Engineer: Which surface does this minibinder cover on the tetratricopeptide repeat protein from Gimesia chilikensis?

Target: MNSDELFEKACLANNNGLWLVSARLFRRLIELKDIRAFSWLADQYQHGKGVSQSQEKAIELYLEAIALGDANSAFNLGACYLSGHHGIDQDYEKGIHFMKLAEELGSELDVQRILDSYHNRM

Starting binder: MKKEARFEIQNRAGQVARAIKEIEDVLSSGKSDEEKSKEVKSLAREAFFWADIIEELLEKEAK

Predicted starting complex, target first:
């Protein structure tokens, strides 16, 4: 099974609430150096999905993926700081910093449009 | 629509649902009314944040 097929299985398991299975598959993907898996597993730790909830492990995984150039992890870490949930104190400056870093790393999302919409709802 | 984009959209929809569930938990908690109001507003903003991402993913995939 190639990395793309394994990633599809992991995402399907996650989306169907098979949390233990998805966490195991994302860990295997990380061992195979599939950078996409970092943000998905980090989300599971952030929310305690099939793993013991750990904000520290979630941040570690996001930062590891960012060091490898993963824009999605920068975007997700920025979102965590903007909303300030699950043990992260809200920090707008850090949130904006990581959102802009996601853009620099190649995020296809319109970061400014998303930030403007978020701000207008404050 | 690409399978990866579909998975991402479904994951973000799950984040919206989770934020709504947390609103219910906050309202059932022993927190003060002031704390409940503040947290409910924050969770509502989070839900809209994920919805905005879903909208952009759908727009990108429609082109």
């Amino acid at each position: 099974m190639n990395s793309d097929e394994l990633f599809e299985k992991a995402c399907l398991a996650n989306n169907n609430g098979l949390w233990l299975v998805s966490a195991r598959l994302f860990r295997r993907l990380i061992e195979l150096k599939d950078i996409r898996a970092f943000s998905w597993l980090a989300d599971q730790y952030q929310h305690g999905k099939g793993v013991s909830q750990s904000q520290e492990k979630a941040i570690e995984l996001y930062l590891e993926a960012i060091a490898l150039g993963d824009a999605n992890s920068a975007f997700n870490l920025g979102a965590c700081y903007l909303s300030g949930h699950h043990g992260i104190d809200q920090d707008y400056e850090k949130g904006i910093h990581f959102m802009k870093l996601a853009e620099e790393l190649g995020s296809e999302l319109d970061v400014q449009r998303i930030l403007d919409s978020y701000h207008n709802r404050m | 629509m690409k399978k990866e984009a579909r998975f991402e959209i479904q994951n973000r929809a799950g984040q919206v649902a989770r934020a709504i569930k947390e609103i219910e938990d906050v309202l059932s908690s022993g927190k003060s009314d002031e704390e409940k109001s503040k947290e409910v507003k924050s969770l509502a903003r989070e839900a809209f944040f994920w919805a905005d991402i879903i909208e952009e993913l759908l727009e990108k995939e429609a082109k």

Analyst: Its first helix lies along a largely polar stretch, and its second covers a hydrophobic patch edged by charged residues. These structures, like every effect on binding, are computed rather than measured.

Engineer: Binder Asn11 rests against target Trp40. What does p.Asn11His do?

Analyst: Predicted binding is improved, and this mutant becomes the working design. His11 also contacts target Trp40, where a ring may fit better than an amide.

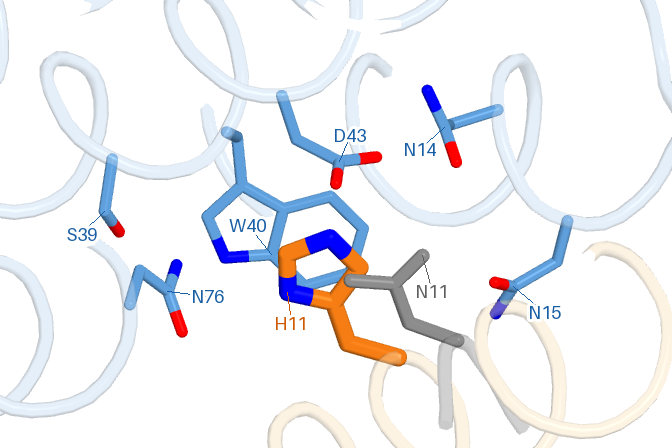
p.Asn11His, old side chain gray and new orange, with target residues including Trp40 and Asp43 in blue. In every panel, a dashed line is a polar contact in that particular model; the text goes by what most predictions agree on, which may be fewer bonds.

Engineer: Binder Arg12 and Gln15 hydrogen-bond to target Asn76 and Asp43, respectively. What about p.Arg12Asn with p.Gln15Leu?

Analyst: Predicted binding is greatly reduced, and the mutant cannot be placed reliably. Losing both hydrogen bonds is a possible cause.

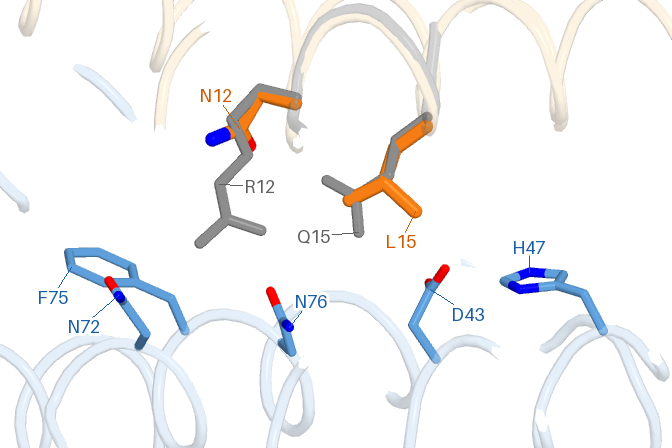
p.Arg12Asn and p.Gln15Leu, overlaid on the earlier pose, near target Asp43 and Asn76.

Engineer: Binder Phe7 touches target Glu8 and Cys11. Binder Glu56 bonds to target Asp110's backbone, contacts Ile114 and pairs with Arg113. And p.Phe7Asn with p.Glu56Gln?

Analyst: The pair is predicted to strengthen binding, and both carry forward. Asn7 hydrogen-bonds to target Glu8. Gln56 loses the salt bridge but keeps the backbone bond, plausibly avoiding repulsion from target Asp110. Either mutation could be responsible.

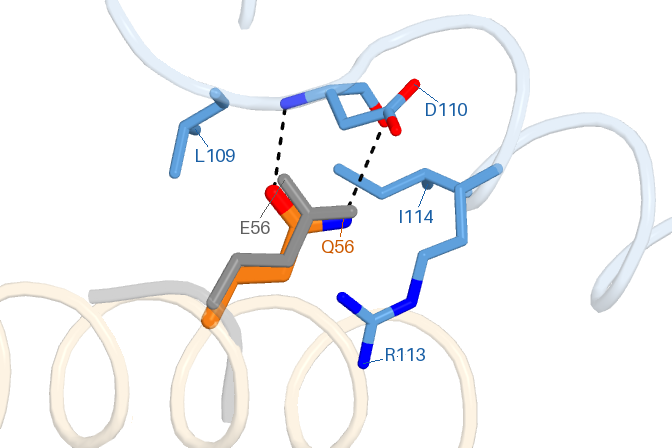
p.Glu56Gln beside target Asp110 and Arg113.

Engineer: Binder Arg12 bonds to target Asn76, and Gln56 to target Asp110. How about p.Arg12His with p.Gln56Ala?

Analyst: Predicted binding falls sharply. His12 has no stable partner and Ala56 only grazes target Leu109, so two anchors appear lost.

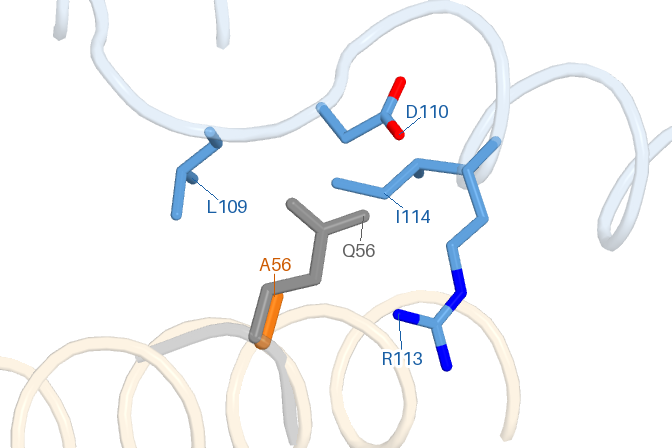
p.Gln56Ala beside target Leu109 and Asp110.

Engineer: Binder His11 contacts target Trp40 and Asp43, while Gln56 holds target Asp110. What if both revert, through p.His11Asn and p.Gln56Glu?

Analyst: That is predicted to weaken binding greatly. Asn11 touches only target Trp40, and Glu56 puts negative charge back beside target Asp110. Both may contribute.

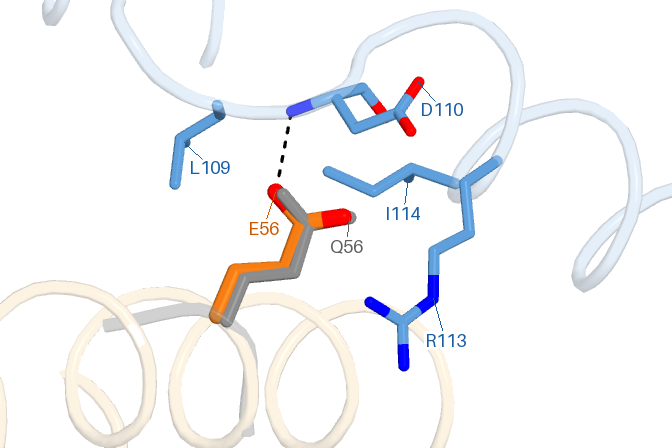
p.Gln56Glu beside target Asp110 and Ile114.

Engineer: Binder Phe48 lies against target Arg121, and Gln56 against target Asp110, Arg113 and Ile114. What of p.Phe48Ile with p.Gln56Ala?

Analyst: Predicted binding is much reduced. Ile48 still reaches target Arg121, whereas Ala56 loses glutamine's contacts, making it the likelier cause.

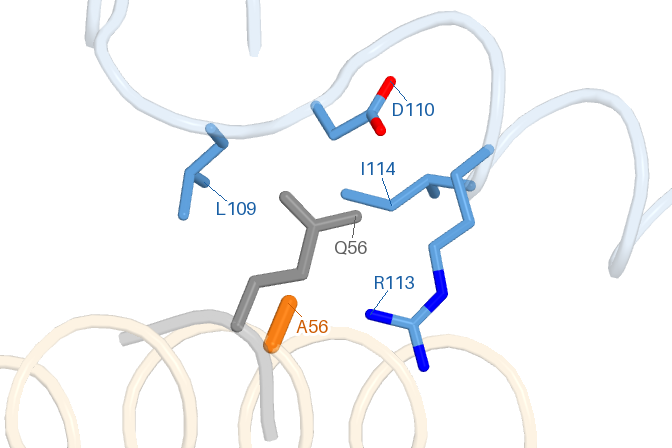
p.Gln56Ala near target Asp110, Arg113 and Ile114.

Engineer: And p.Phe48Trp alone, at that contact with target Arg121?

Analyst: Predicted binding is reduced. Trp48 keeps the contact, but binder Asp52 loses its salt bridge to that arginine, perhaps disturbed by the larger ring.

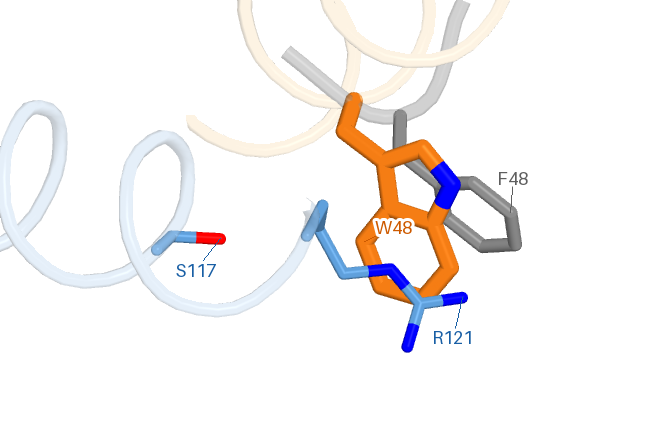
p.Phe48Trp beside target Ser117 and Arg121.

Engineer: Binder Asn7 bonds to target Glu8, Arg45 contacts target Tyr118, Arg121 and Met122, Asp52 pairs with target Arg121, and Lys60 grazes target Glu108. What about p.Asn7Asp, p.Arg45Gln, p.Asp52Glu and p.Lys60Met?

Analyst: Together they are predicted to weaken binding. Gln45 retains only target Tyr118, Glu52 switches to target Arg113, and Met60 contacts target Glu108 and Leu109. Asp7 may repel target Glu8, though its effect is not isolated.

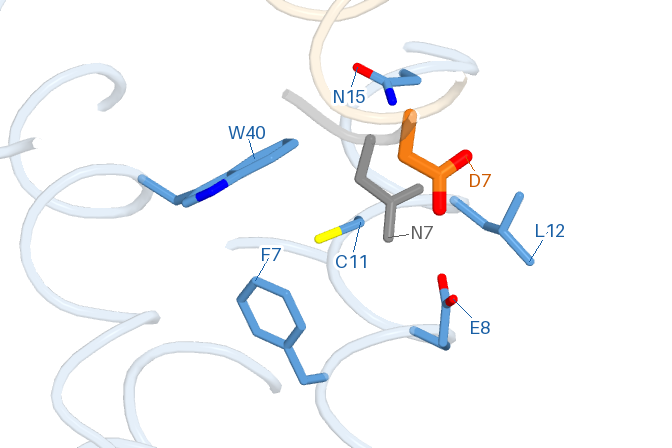
p.Asn7Asp beside target Glu8 and Cys11.

Engineer: Binder Glu22 hydrogen-bonds to target His86. What follows from p.Glu22Lys?

Analyst: Predicted binding is reduced. Lys22 finds no lasting contact, and binder Glu46 loses target His85. These histidines may prefer a hydrogen-bond acceptor nearby.

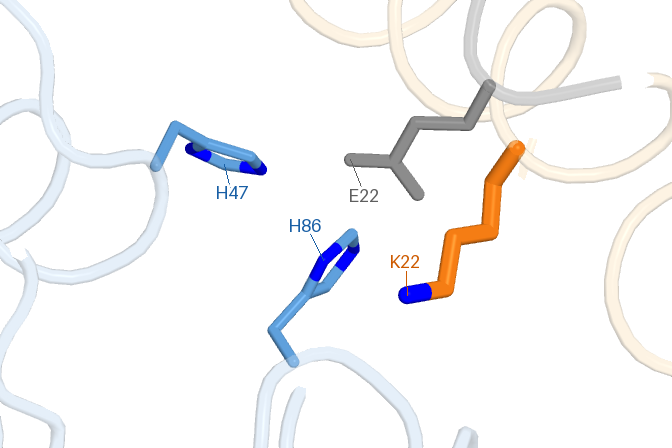
p.Glu22Lys near target His47 and His86.

Engineer: Binder Asp52 pairs with target Arg121, and Gln56 bonds to target Asp110. How do p.Asp52Glu and p.Gln56Leu fare?

Analyst: Predicted binding drops steeply. Glu52 keeps the salt bridge, and Leu56 still contacts target Arg113 and Ile114. Its side chain cannot hydrogen-bond to the target backbone, which probably matters.

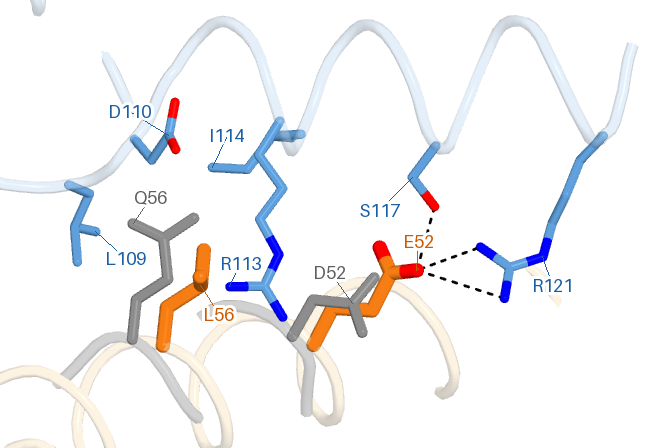
p.Asp52Glu and p.Gln56Leu near target Asp110 and Arg121.

Engineer: Binder Phe49 sits among target Phe75, Ala79, Met99, Ile114 and Tyr118. What does p.Phe49Leu do?

Analyst: Predicted binding is essentially unchanged, so Phe49 stays. Leu49 keeps target Phe75, Ala79 and Tyr118, suggesting that a smaller hydrophobic side chain suffices.

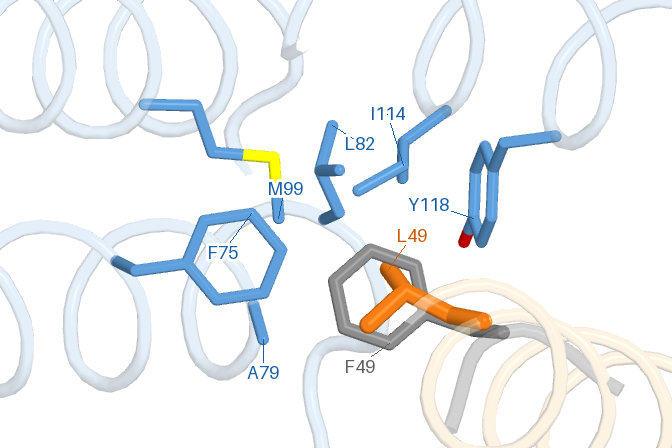
p.Phe49Leu among target Phe75, Ala79 and Tyr118.

Engineer: Binder Arg18 hydrogen-bonds to target His47, and Ile53 touches target Phe75 and Leu109. And p.Arg18His with p.Ile53Val?

Analyst: Predicted binding is improved, and both join the working design. His18 rests on target His47 without the bond, Val53 keeps both partners, and binder Trp50 gains target Phe75. Packing may be snugger, but neither mutation can be credited alone.

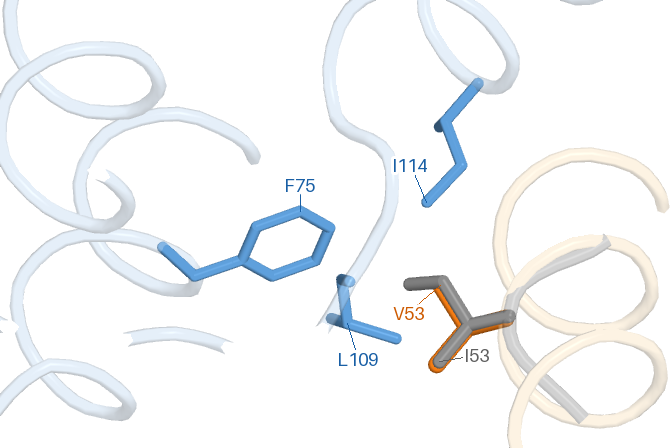
p.Ile53Val beside target Phe75 and Leu109.

Engineer: Binder Phe49 now also touches target Leu82. What does p.Phe49Leu do here?

Analyst: It leaves predicted binding about the same and is not kept. Leu49 loses target Leu82 and Met99, but the remaining hydrophobic contacts apparently suffice.

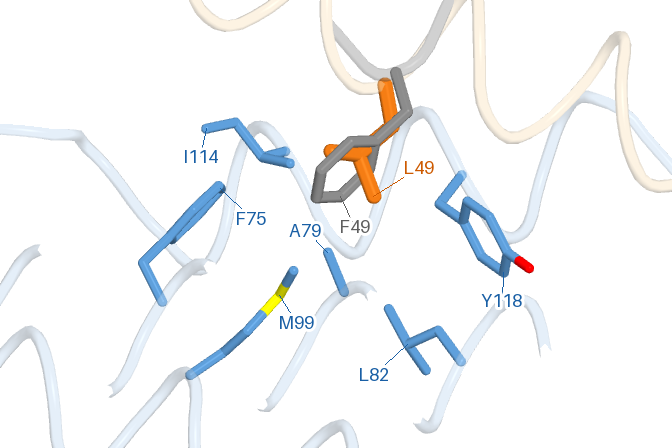
p.Phe49Leu near target Leu82, Met99 and Ile114.

Engineer: Binder Lys3 grazes target Glu8, Arg12 bonds to target Asn76, Gly14 brushes target Lys49, and Leu43 contacts target His85. What about p.Lys3Glu, p.Arg12Tyr, p.Gly14Asp and p.Leu43Val?

Analyst: This mutant is predicted to weaken binding greatly. Tyr12 and Val43 keep their partners, and Asp14 makes only glancing contact. Glu3 may repel target Glu8, and binder Gln10 loses its bond to target Asn15, but the cause is unresolved.

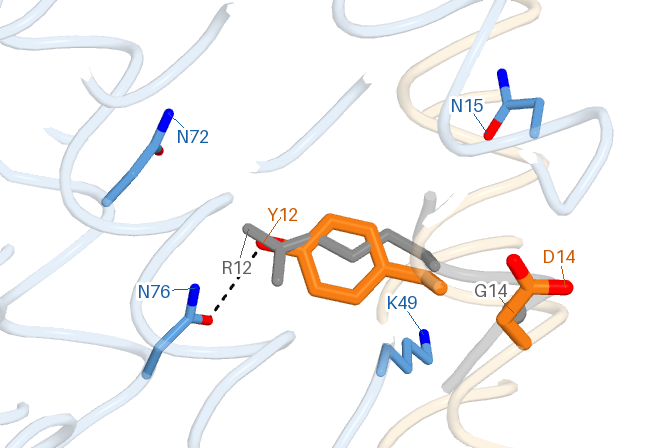
p.Arg12Tyr and p.Gly14Asp near target Asn76 and Lys49.

Engineer: Binder Lys3 grazes target Glu8, Gln10 bonds to target Asn15, Glu46 bonds to target His85, and Phe49 fills the hydrophobic patch. What of p.Lys3Ile, p.Gln10Gly, p.Glu46Leu and p.Phe49Leu?

Analyst: Predicted binding is improved, and all four are kept. Ile3 stays peripheral, Leu46 contacts target Ser83, and Leu49 occupies the patch. Target Asn15 now bonds to the binder backbone at Asn7 and His11, perhaps because Gly10 makes room. The individual contributions are unknown.

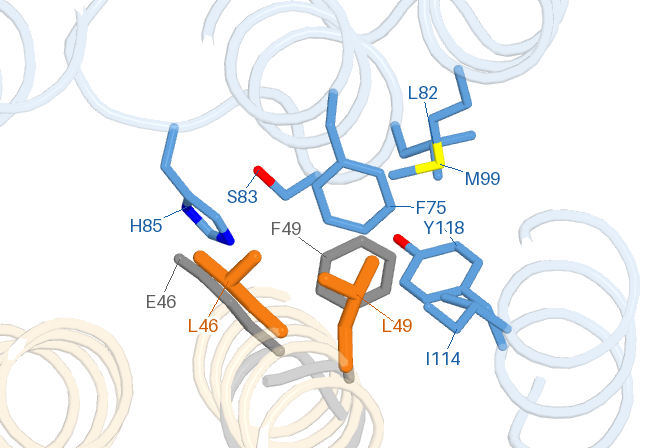
p.Glu46Leu and p.Phe49Leu near target Ser83 and Phe75.

Engineer: Binder His11 contacts target Asn15, Trp40 and Asp43, and Arg12 bonds to target Asn76. How about p.His11Arg with p.Arg12His?

Analyst: Predicted binding is about unchanged, and neither is adopted. His12 lacks a stable contact, but new bonds may compensate: Arg11 to the backbone of target Ser39, and binder Gln15 to target Asn76.

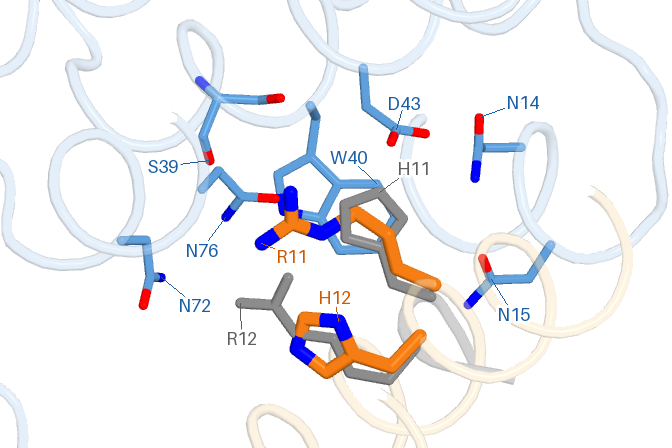
p.His11Arg and p.Arg12His near target Ser39, Trp40 and Asn76.

Engineer: Binder Lys60 forms a salt bridge with target Glu108. And p.Lys60Ile?

Analyst: Predicted binding holds level, so Lys60 stays. Ile60 lies against the same glutamate, suggesting that the salt bridge is dispensable.

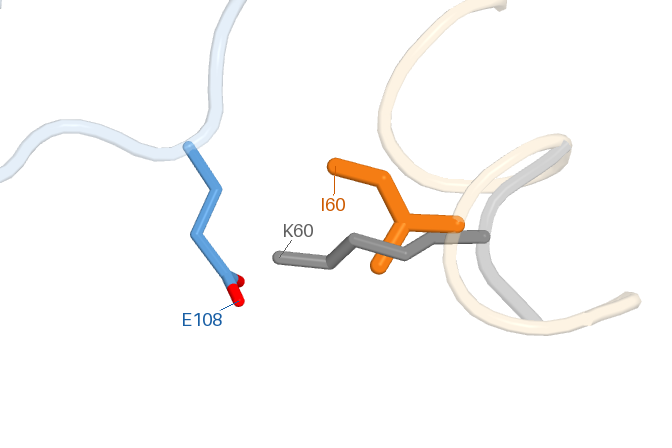
p.Lys60Ile beside target Glu108.

Engineer: Binder His11 touches target Asn15, Trp40 and Asp43, while Arg45 spans target Tyr118, Arg121 and Met122. What do p.His11Val and p.Arg45Tyr do?

Analyst: They greatly reduce predicted binding. Val11 retains only target Trp40. Tyr45 keeps its neighbours, but binder Phe48 and Asp52 lose target Arg121, so either site could explain it.

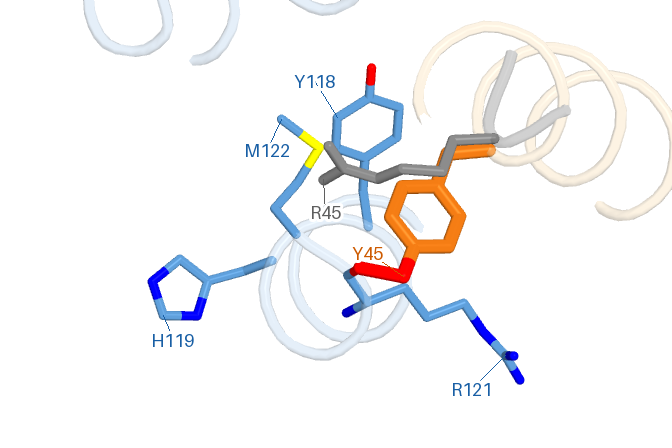
p.Arg45Tyr beside target Tyr118, Arg121 and Met122.

Engineer: Binder Glu22 bonds to target His86, and Arg45 to target Tyr118's backbone. What about p.Glu22Asp with p.Arg45Glu?

Analyst: Predicted binding is roughly unchanged, and the working design stands. Asp22 keeps its bond, while Glu45 pairs with target Arg121, possibly offsetting the lost backbone bond.

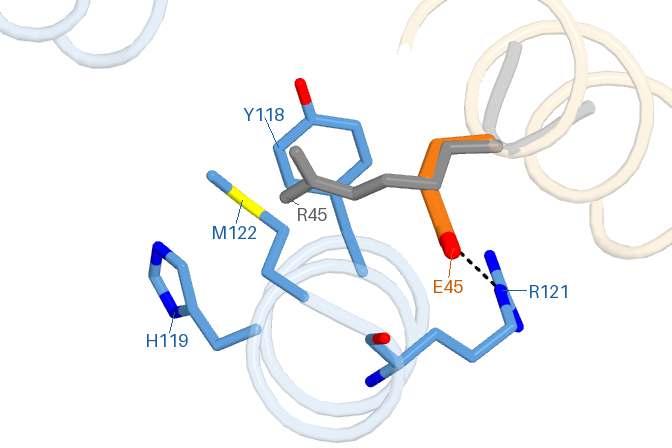
p.Arg45Glu beside target Tyr118 and Arg121.

Engineer: Which design is best overall?

Analyst: The working design, with a confidently modelled interface and predicted binding far stronger than at the start: MKIEARNEIGHRAGQVAHAIKEIEDVLSSGKSDEEKSKEVKSLARLAFLWADVIEQLLEKEAK

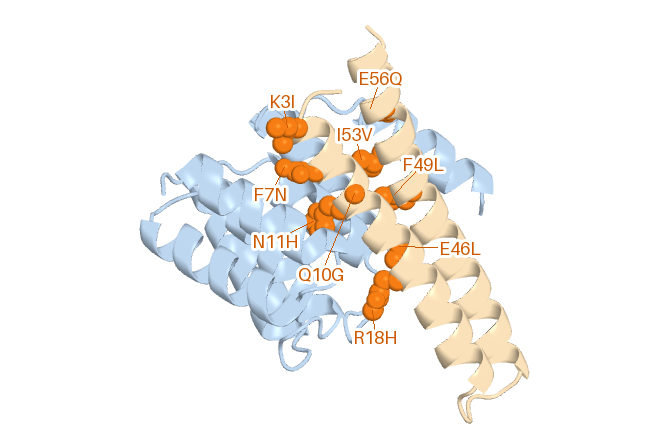
The final complex, target pale blue and binder pale orange, with side chains that differ from the start as orange spheres.

Engineer: What does this target want from a binder?

Analyst: On the binder's first helix, the predictions favor polar side chains: Asn7 at target Glu8, His11 at target Trp40, Gln15 at target Asp43, His18 at target His47, and an acid at position 22 for target His86. Arg12 serves target Asn76, though other contacts may substitute.

On the second helix, they favor hydrophobic Leu49 or Phe49, Trp50 and Val53 around target Phe75, with Phe48 and Asp52 holding target Arg121. Binder position 56 appears to need a neutral side chain that hydrogen-bonds to target Asp110's backbone, as glutamine does.

They disfavor Lys22 and Trp48 in the binder. On the less certain evidence of combined mutations, they also disfavor acids facing target Glu8, and alanine, leucine or glutamate at binder position 56.